Mutating an antibody against KhpA

The target is the RNA-binding protein KhpA from Actinomycetes.

Target sequence: MLAQAVEHLIKNIVDFPDDVSVRSHENARGELLRVRVNPEDIGRVIGRNGRTANAVRTVAQAISDHKIRVDIMDVRR

Starting antibody Fv, numbered sequentially along each chain: VH: EVTLKESGPALVKPTQTLTLTCTFSGFPFDTDDIAIGWIRQPPGKALEWLANIWAFDLEAYNPSLKNRLTISKDTSKNQVVLTMTNMDPVDTATYYCARHNDKGIDVWGQGTMVTVSS VL: DIQMTQSPSSLSASVGDRVTITCLASEDIDSNLAWYQQKPGKAPKLLIYAASKLYSGVPSRFSGSGSGTDYTLTISSLQPEDFATYYCQQDDIYPLTFGGGTKVEIK

The two are predicted to dock like this:
Amino acid sequence: MLAQAVEHLIKNIVDFPDDVSVRSHENARGELLRVRVNPEDIGRVIGRNGRTANAVRTVAQAISDHKIRVDIMDVRR
Amino acid sequence: EVTLKESGPALVKPTQTLTLTCTFSGFPFDTDDIAIGWIRQPPGKALEWLANIWAFDLEAYNPSLKNRLTISKDTSKNQVVLTMTNMDPVDTATYYCARHNDKGIDVWGQGTMVTVSS
Amino acid sequence: DIQMTQSPSSLSASVGDRVTITCLASEDIDSNLAWYQQKPGKAPKLLIYAASKLYSGVPSRFSGSGSGTDYTLTISSLQPEDFATYYCQQDDIYPLTFGGGTKVEIK
Repeated sequence: MLAQAVEHLIKNIVDFPDDVSVRSHENARGELLRVRVNPEDIGRVIGRNGRTANAVRTVAQAISDHKIRVDIMDVRR
Repeated sequence: EVTLKESGPALVKPTQTLTLTCTFSGFPFDTDDIAIGWIRQPPGKALEWLANIWAFDLEAYNPSLKNRLTISKDTSKNQVVLTMTNMDPVDTATYYCARHNDKGIDVWGQGTMVTVSS
Repeated sequence: DIQMTQSPSSLSASVGDRVTITCLASEDIDSNLAWYQQKPGKAPKLLIYAASKLYSGVPSRFSGSGSGTDYTLTISSLQPEDFATYYCQQDDIYPLTFGGGTKVEIK
């Protein structure tokens, strides 16, 4: 649900959308969305000073009733 | 007055985990335009960026260090913590805590020297 | 990853000289480039950001120029306190990367 929405957003901003996956993990700090992307797309997903990733988090946060964190990772990790 | 102060061990043995703490003061860490992060410099060598964390909980890592790095924050203590696993003598360096904004890295800690040796 | 190549790696100069240091990015970084000064045993200090904007408190003898992949730091009249190592750094795309540094020494 939330992970699928974030996955859709990320697929629309990257060069290798087939490499995108988003998994949800909950801990004491809230929900962590682990976004896996092609290594060549990591910088694009973060954006300058984190602006792109923060925009994605802001959208996810707006449709959520709990704290959201975002972690951007290489698919090979 | 804006300050960043690194703390942690000066000596670490190979394979051990390094934990460094950055204690910051003089600015709020609650806006979306500031990150706190870590940069290292081996003796006589160039600077290498390691990781950043934003107030909105985004984390970014240098991919050359794979999954060895974890950055976290404790806003109640004004602290940012870096953990680096499986230390090796090549990781011997001065480690800096730094504040990042839209102008670049505008505040640096004094740095802490970490030696990795048997 | 964007590689930052600085040249020269070192130079010797006299007080009053005009000094020019270059930084080449391996791809267009849209002027998202900063320059830092580092003295021995000290942390770096920010000099120039956004390729050409002078950071607060930095003397006007420092200037930056360039766009795309080619960037330059200029010290118009070298002062005794300017003998240091200078680093360029791009913040356009992660991972953030630094140049190899340019050591400016007294002749």

All structures and outcomes here are computed from predicted models of the interface, not measured.

The first round makes heavy-chain D57T, L58Y and Y61V, and is strongly disfavored by the calculation. Originally, heavy-chain Asp57 rests against target Arg69, Leu58 against target Ala53 and Ile72, and Tyr61 grazes target Arg77. The variant cannot be placed reliably, so the cause is unclear. The starting antibody remains the working design.

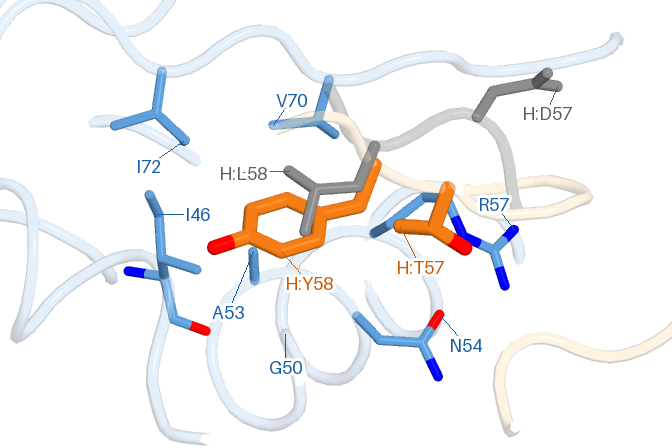
Heavy-chain L58Y and D57T overlaid on the earlier pose, with old side chains gray, new ones orange and target residues, including Ala53 and Ile72, blue. Throughout, dashed lines are the polar contacts of just the one model drawn; the text follows the consensus of the predictions, so the two can differ.

Heavy-chain F56V, tried alone, is predicted to bind worse. The phenylalanine lies against target Asn54 and Arg57, while valine yields no dependable model. A short, branched side chain probably cannot cover this helical surface.

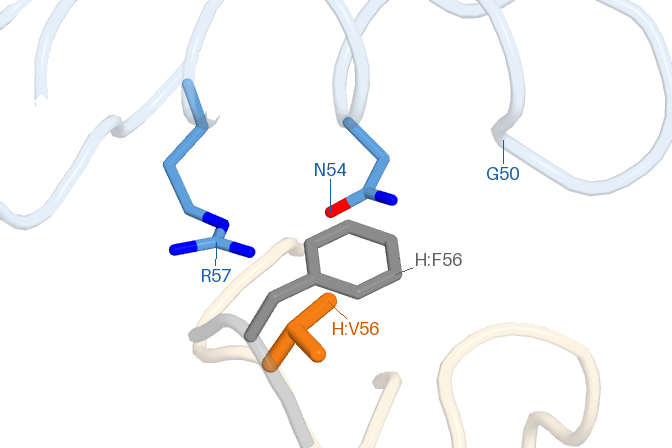
Heavy-chain F56V beside target Gly50, Asn54 and Arg57.

Round three combines heavy-chain F56W, E59K and N101D, and outperforms the working design in silico. Tryptophan adds target Ala53 to the ring's contacts. Lysine removes a negative charge near target Asp71, plausibly easing repulsion, and heavy-chain residue 101 still only brushes target Asn49. Elsewhere, heavy-chain Asp32 gains packing with target Asn54 and a salt bridge to target Arg57. No single mutation can be credited, and all three are kept.

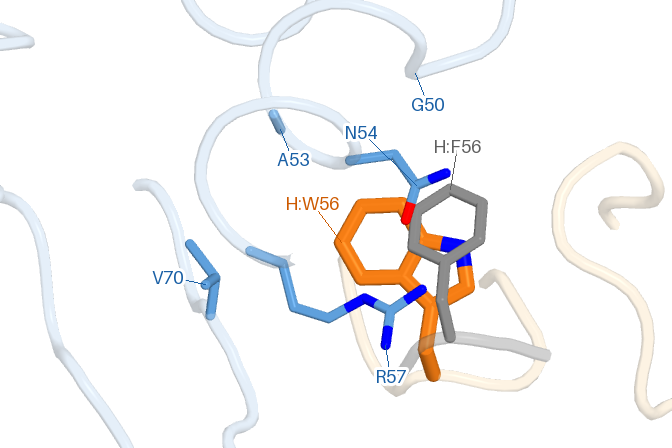
Heavy-chain F56W beside target Ala53, Asn54 and Arg57.

Heavy-chain D32K and D57L with light-chain N32E are predicted to bind far worse. The two aspartates had paired with target Arg57 and Arg69, respectively, and the asparagine had hydrogen-bonded to target Arg48. The new pose is uncertain, but giving up both salt bridges and putting lysine near arginine is likely costly.

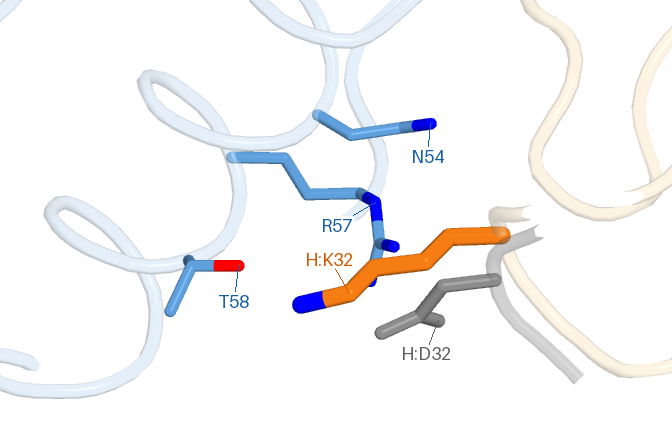
Heavy-chain D32K beside target Asn54, Arg57 and Thr58.

In round five, heavy-chain W56D underperforms by a wide margin in silico. Aspartate forms a salt bridge with target Arg57 but forfeits tryptophan's packing across target Ala53, Asn54 and Arg57. Covering the helix appears to matter more here than matching its charge.

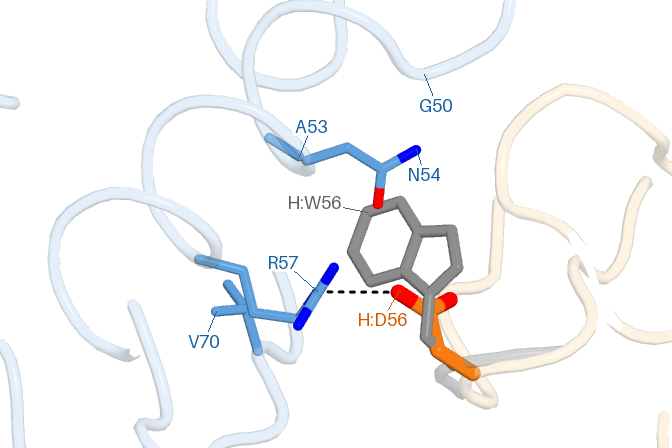
Heavy-chain W56D beside target Ala53, Asn54 and Arg57.

Heavy-chain F29L, K59E and K103E leave the prediction essentially unchanged and are not adopted. Heavy-chain Lys59 had only grazed target Ile46 and Ile72, and none of the other old or new side chains makes a lasting contact. This casts doubt on the importance of charge relief in round three.

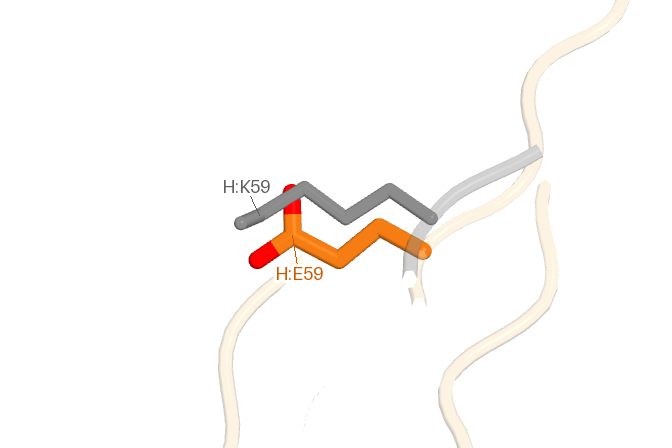
Heavy-chain K59E, with no target residue near enough to draw.

Round seven joins heavy-chain D32K and W56S to light-chain N32W, and the calculation strongly disfavors it. The mutations remove the acid paired with target Arg57, the ring covering the helix and the amide bonded to target Arg48. With no trustworthy pose, their effects cannot be separated.

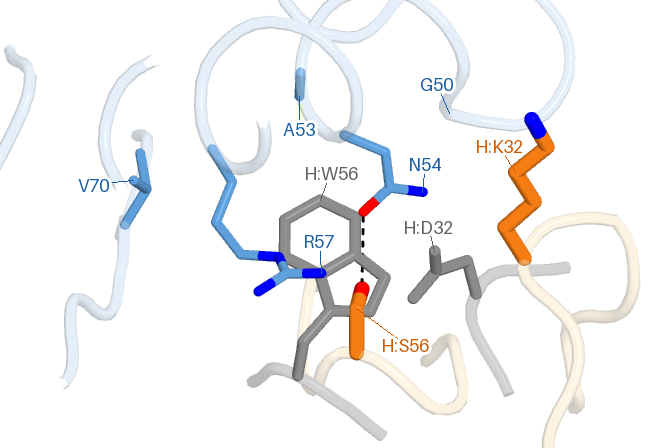
Heavy-chain W56S and D32K beside target Ala53, Asn54 and Arg57.

Light-chain I93L is predicted to bind better and enters the working design. Both isomers sit against target Gly43, so the contacts do not explain the gain. Leucine, branching farther from its backbone, may fit the surface exposed by glycine more closely.

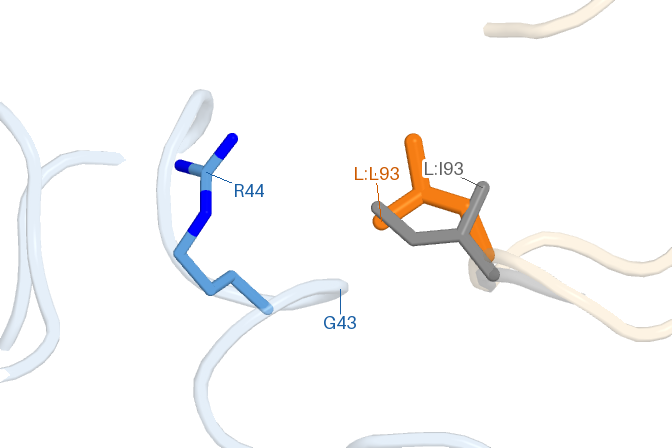
Light-chain I93L beside target Gly43 and Arg44.

Heavy-chain D33G and W56F with light-chain Y94F underperform in silico. Glycine preserves the backbone hydrogen bond to target Asn49, which needs no side chain. The smaller heavy-chain ring loses target Ala53, and the light-chain ring keeps target Ile46 but loses Gly47. Either loss, or a more flexible loop, could contribute.

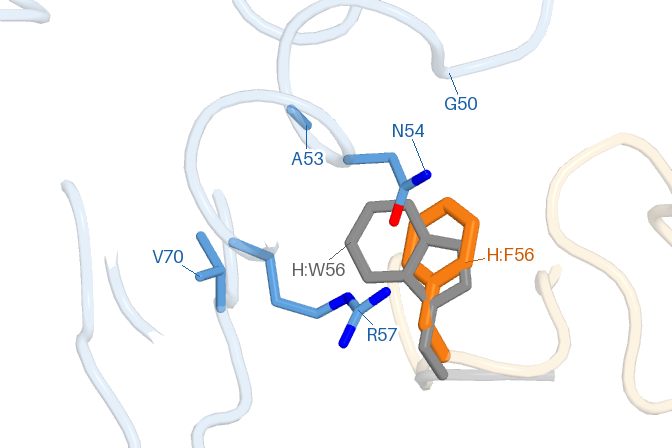
Heavy-chain W56F beside target Ala53, Asn54 and Arg57.

Round ten introduces heavy-chain A60M with light-chain D92Q and Y94H, and predicted binding is far worse. The alanine and aspartate had only skimmed target Ile46 and Arg48, respectively, whereas the tyrosine lay against target Ile46 and Gly47. A more polar ring or crowding by methionine might disturb this patch, though no reliable pose is available to check.

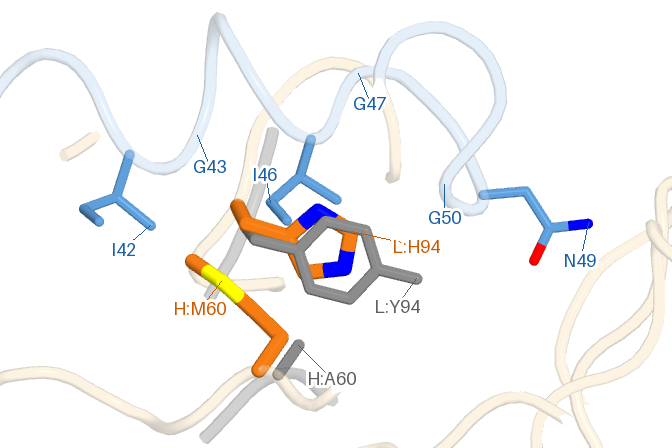
Light-chain Y94H and heavy-chain A60M beside target Ile46 and Gly47.

The calculation disfavors the next combination, heavy-chain W56L with light-chain D92L and Y94A. Of tryptophan's partners, the heavy-chain leucine retains only target Arg57. Light-chain Leu92 stays peripheral, and light-chain Ala94 scarcely reaches target Gly43 and Ile46. Heavy-chain Asp32 also loses its hydrogen bond to target Asn54. New packing by heavy-chain Leu58 on target Gly50 and heavy-chain Asn67 on target Arg77 apparently does not compensate.

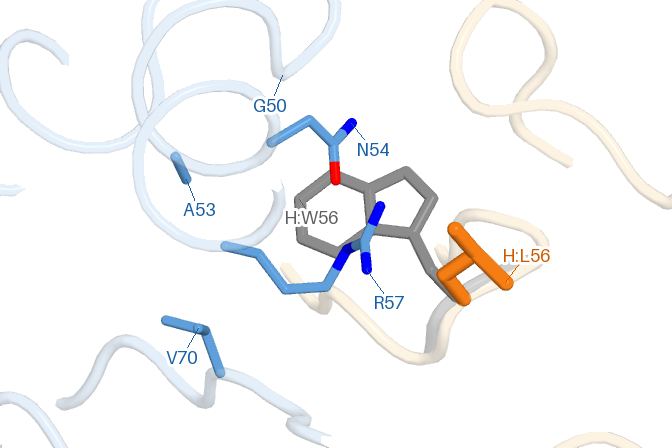
Heavy-chain W56L beside target Ala53, Asn54 and Arg57.

Heavy-chain A35S, A55S and W56F are favored by the calculation and carried forward. Heavy-chain Ser35 now lightly touches target Asn49, while heavy-chain Ser55 makes no persistent contact. Phenylalanine gives up target Ala53 but keeps Asn54 and Arg57, and heavy-chain Leu58 gains target Gly50. The loop may settle differently, but no mutation is isolated, and W56F also appeared in the disfavored ninth round.

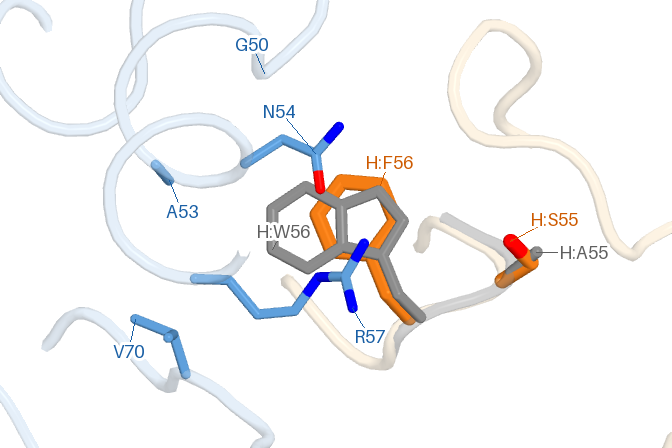
Heavy-chain W56F and A55S beside target Gly50, Asn54 and Arg57.

In round thirteen, heavy-chain D32L, D57S and L58V underperform severely in silico. They remove the acids paired with target Arg57 and Arg69 and shorten the side chain over target Gly50 and Ala53. The resulting pose is unreliable, but the outcome again suggests that these arginines need acidic partners.

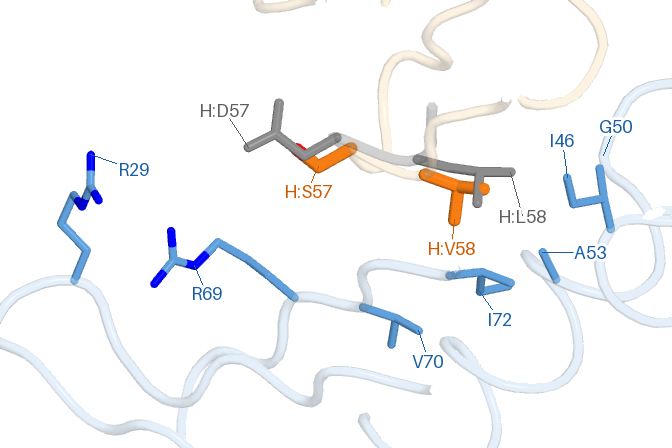
Heavy-chain L58V and D57S beside target Gly50, Ala53 and Arg69.

Heavy-chain F56P is predicted to bind far worse. Proline touches target Arg57 but no longer covers Asn54. Heavy-chain Trp54 loses a hydrogen bond to target Asn49, and heavy-chain Asp32 trades its hydrogen bond with target Asn54 for a backbone one. Proline's constrained geometry may thus disturb its neighbors too.

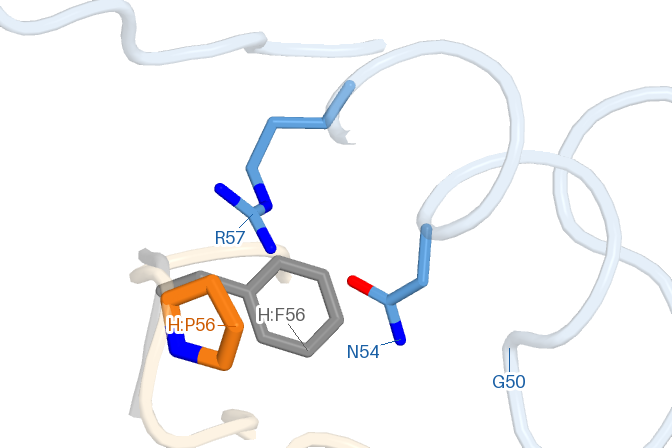
Heavy-chain F56P beside target Gly50, Asn54 and Arg57.

With heavy-chain F56Y, the calculation shows no real preference, so phenylalanine stays. Both rings cover target Asn54 and Arg57, and the added hydroxyl seems to offer little.

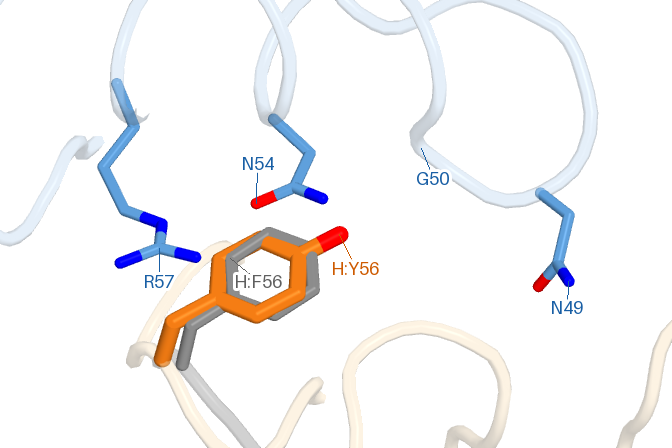
Heavy-chain F56Y beside target Asn49, Asn54 and Arg57.

Light-chain Y94L is strongly disfavored by the calculation. Leucine still meets target Ile46, but heavy-chain Leu58 loses its contact with target Gly50. These modest changes hardly explain so large an effect; the aromatic ring may also support the neighboring heavy-chain loop.

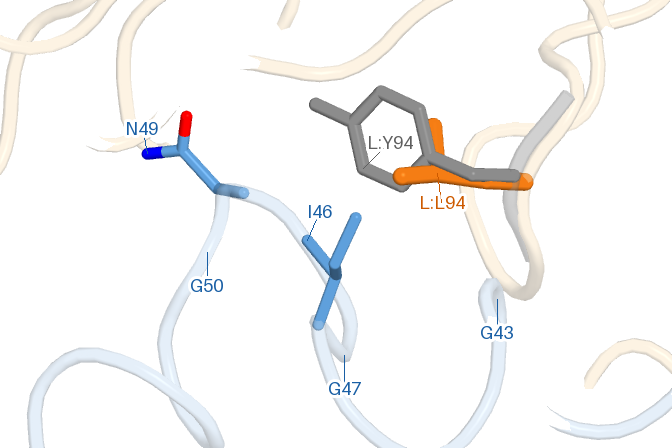
Light-chain Y94L beside target Ile46, Gly47 and Gly50.

Round seventeen, heavy-chain F56W with light-chain N32S and L93I, underperforms in silico. Tryptophan regains target Ala53, and serine keeps the hydrogen bond to target Arg48 without asparagine's packing. Isoleucine still meets target Gly43 but reverses an earlier favored mutation. Heavy-chain Trp54 loses a hydrogen bond to target Asn49, and heavy-chain Leu58 leaves target Gly50, so several losses may add up.

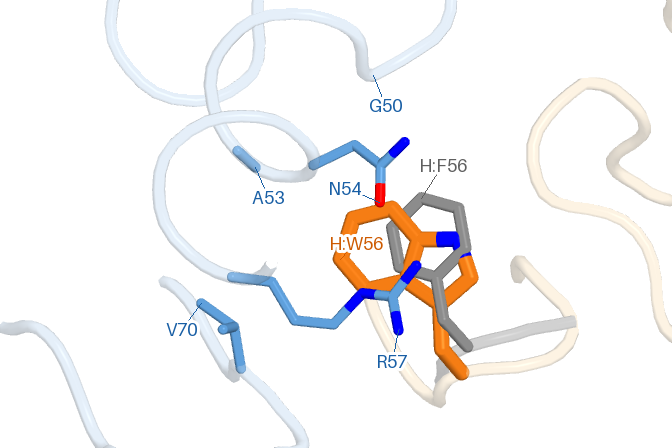
Heavy-chain F56W beside target Gly50, Ala53 and Arg57.

Heavy-chain D32E, F56M and D101I come out about level with the working design in silico and are not kept. Methionine preserves the packing on target Asn54 and Arg57, and isoleucine, like aspartate, merely brushes target Asn49. Glutamate touches target Asn54 without the former hydrogen bond or the salt bridge to target Arg57, and heavy-chain Trp54 loses a hydrogen bond to target Asn49. The contacts do not reveal why these losses are tolerated.

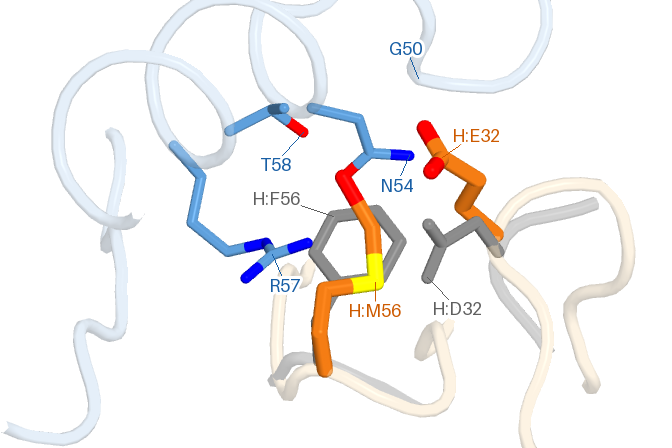
Heavy-chain D32E and F56M beside target Asn54 and Arg57.

The best design overall comes from round twelve and carries heavy-chain A35S, A55S, E59K and N101D with light-chain I93L. It is predicted to bind far better than the start, with moderate confidence in the modelled interface.

Final design: VH: EVTLKESGPALVKPTQTLTLTCTFSGFPFDTDDISIGWIRQPPGKALEWLANIWSFDLKAYNPSLKNRLTISKDTSKNQVVLTMTNMDPVDTATYYCARHDDKGIDVWGQGTMVTVSS VL: DIQMTQSPSSLSASVGDRVTITCLASEDIDSNLAWYQQKPGKAPKLLIYAASKLYSGVPSRFSGSGSGTDYTLTISSLQPEDFATYYCQQDDLYPLTFGGGTKVEIK

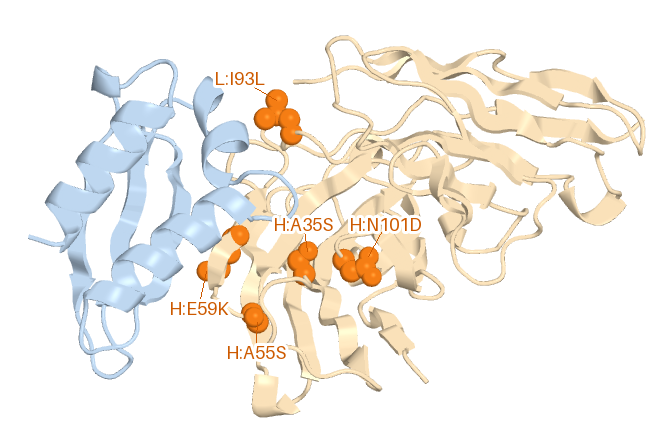
The final complex, with the target pale blue, the antibody pale orange and side chains that differ from the start as orange spheres.

The predictions favor a binder that meets KhpA's arginines with acids. Heavy-chain Asp32, Asp57 and Asp102 pair with target Arg57, Arg69 and Arg51, respectively, while light-chain Asp91 and Asn32 hold target Arg48. Heavy-chain Trp54 and the backbone of heavy-chain Asp33 hydrogen-bond to target Asn49. None of these positions is tested alone, and the bridge to target Arg57 is dispensable in one combination.

The clearest computed preferences concern packing. Heavy-chain position 56 suits a large, uncharged side chain spanning target Asn54 and Arg57: phenylalanine or tyrosine, or tryptophan or methionine in some combinations. Light-chain position 94 favors tyrosine against target Ile46, and light-chain position 93 favors leucine over isoleucine against target Gly43. Heavy-chain Leu58 covers target Gly50 and Ala53 and seems worth retaining. The calculations argue against valine, aspartate or proline at heavy-chain 56, leucine at light-chain 94, and combinations that strip the negative charge from heavy-chain 32 or 57.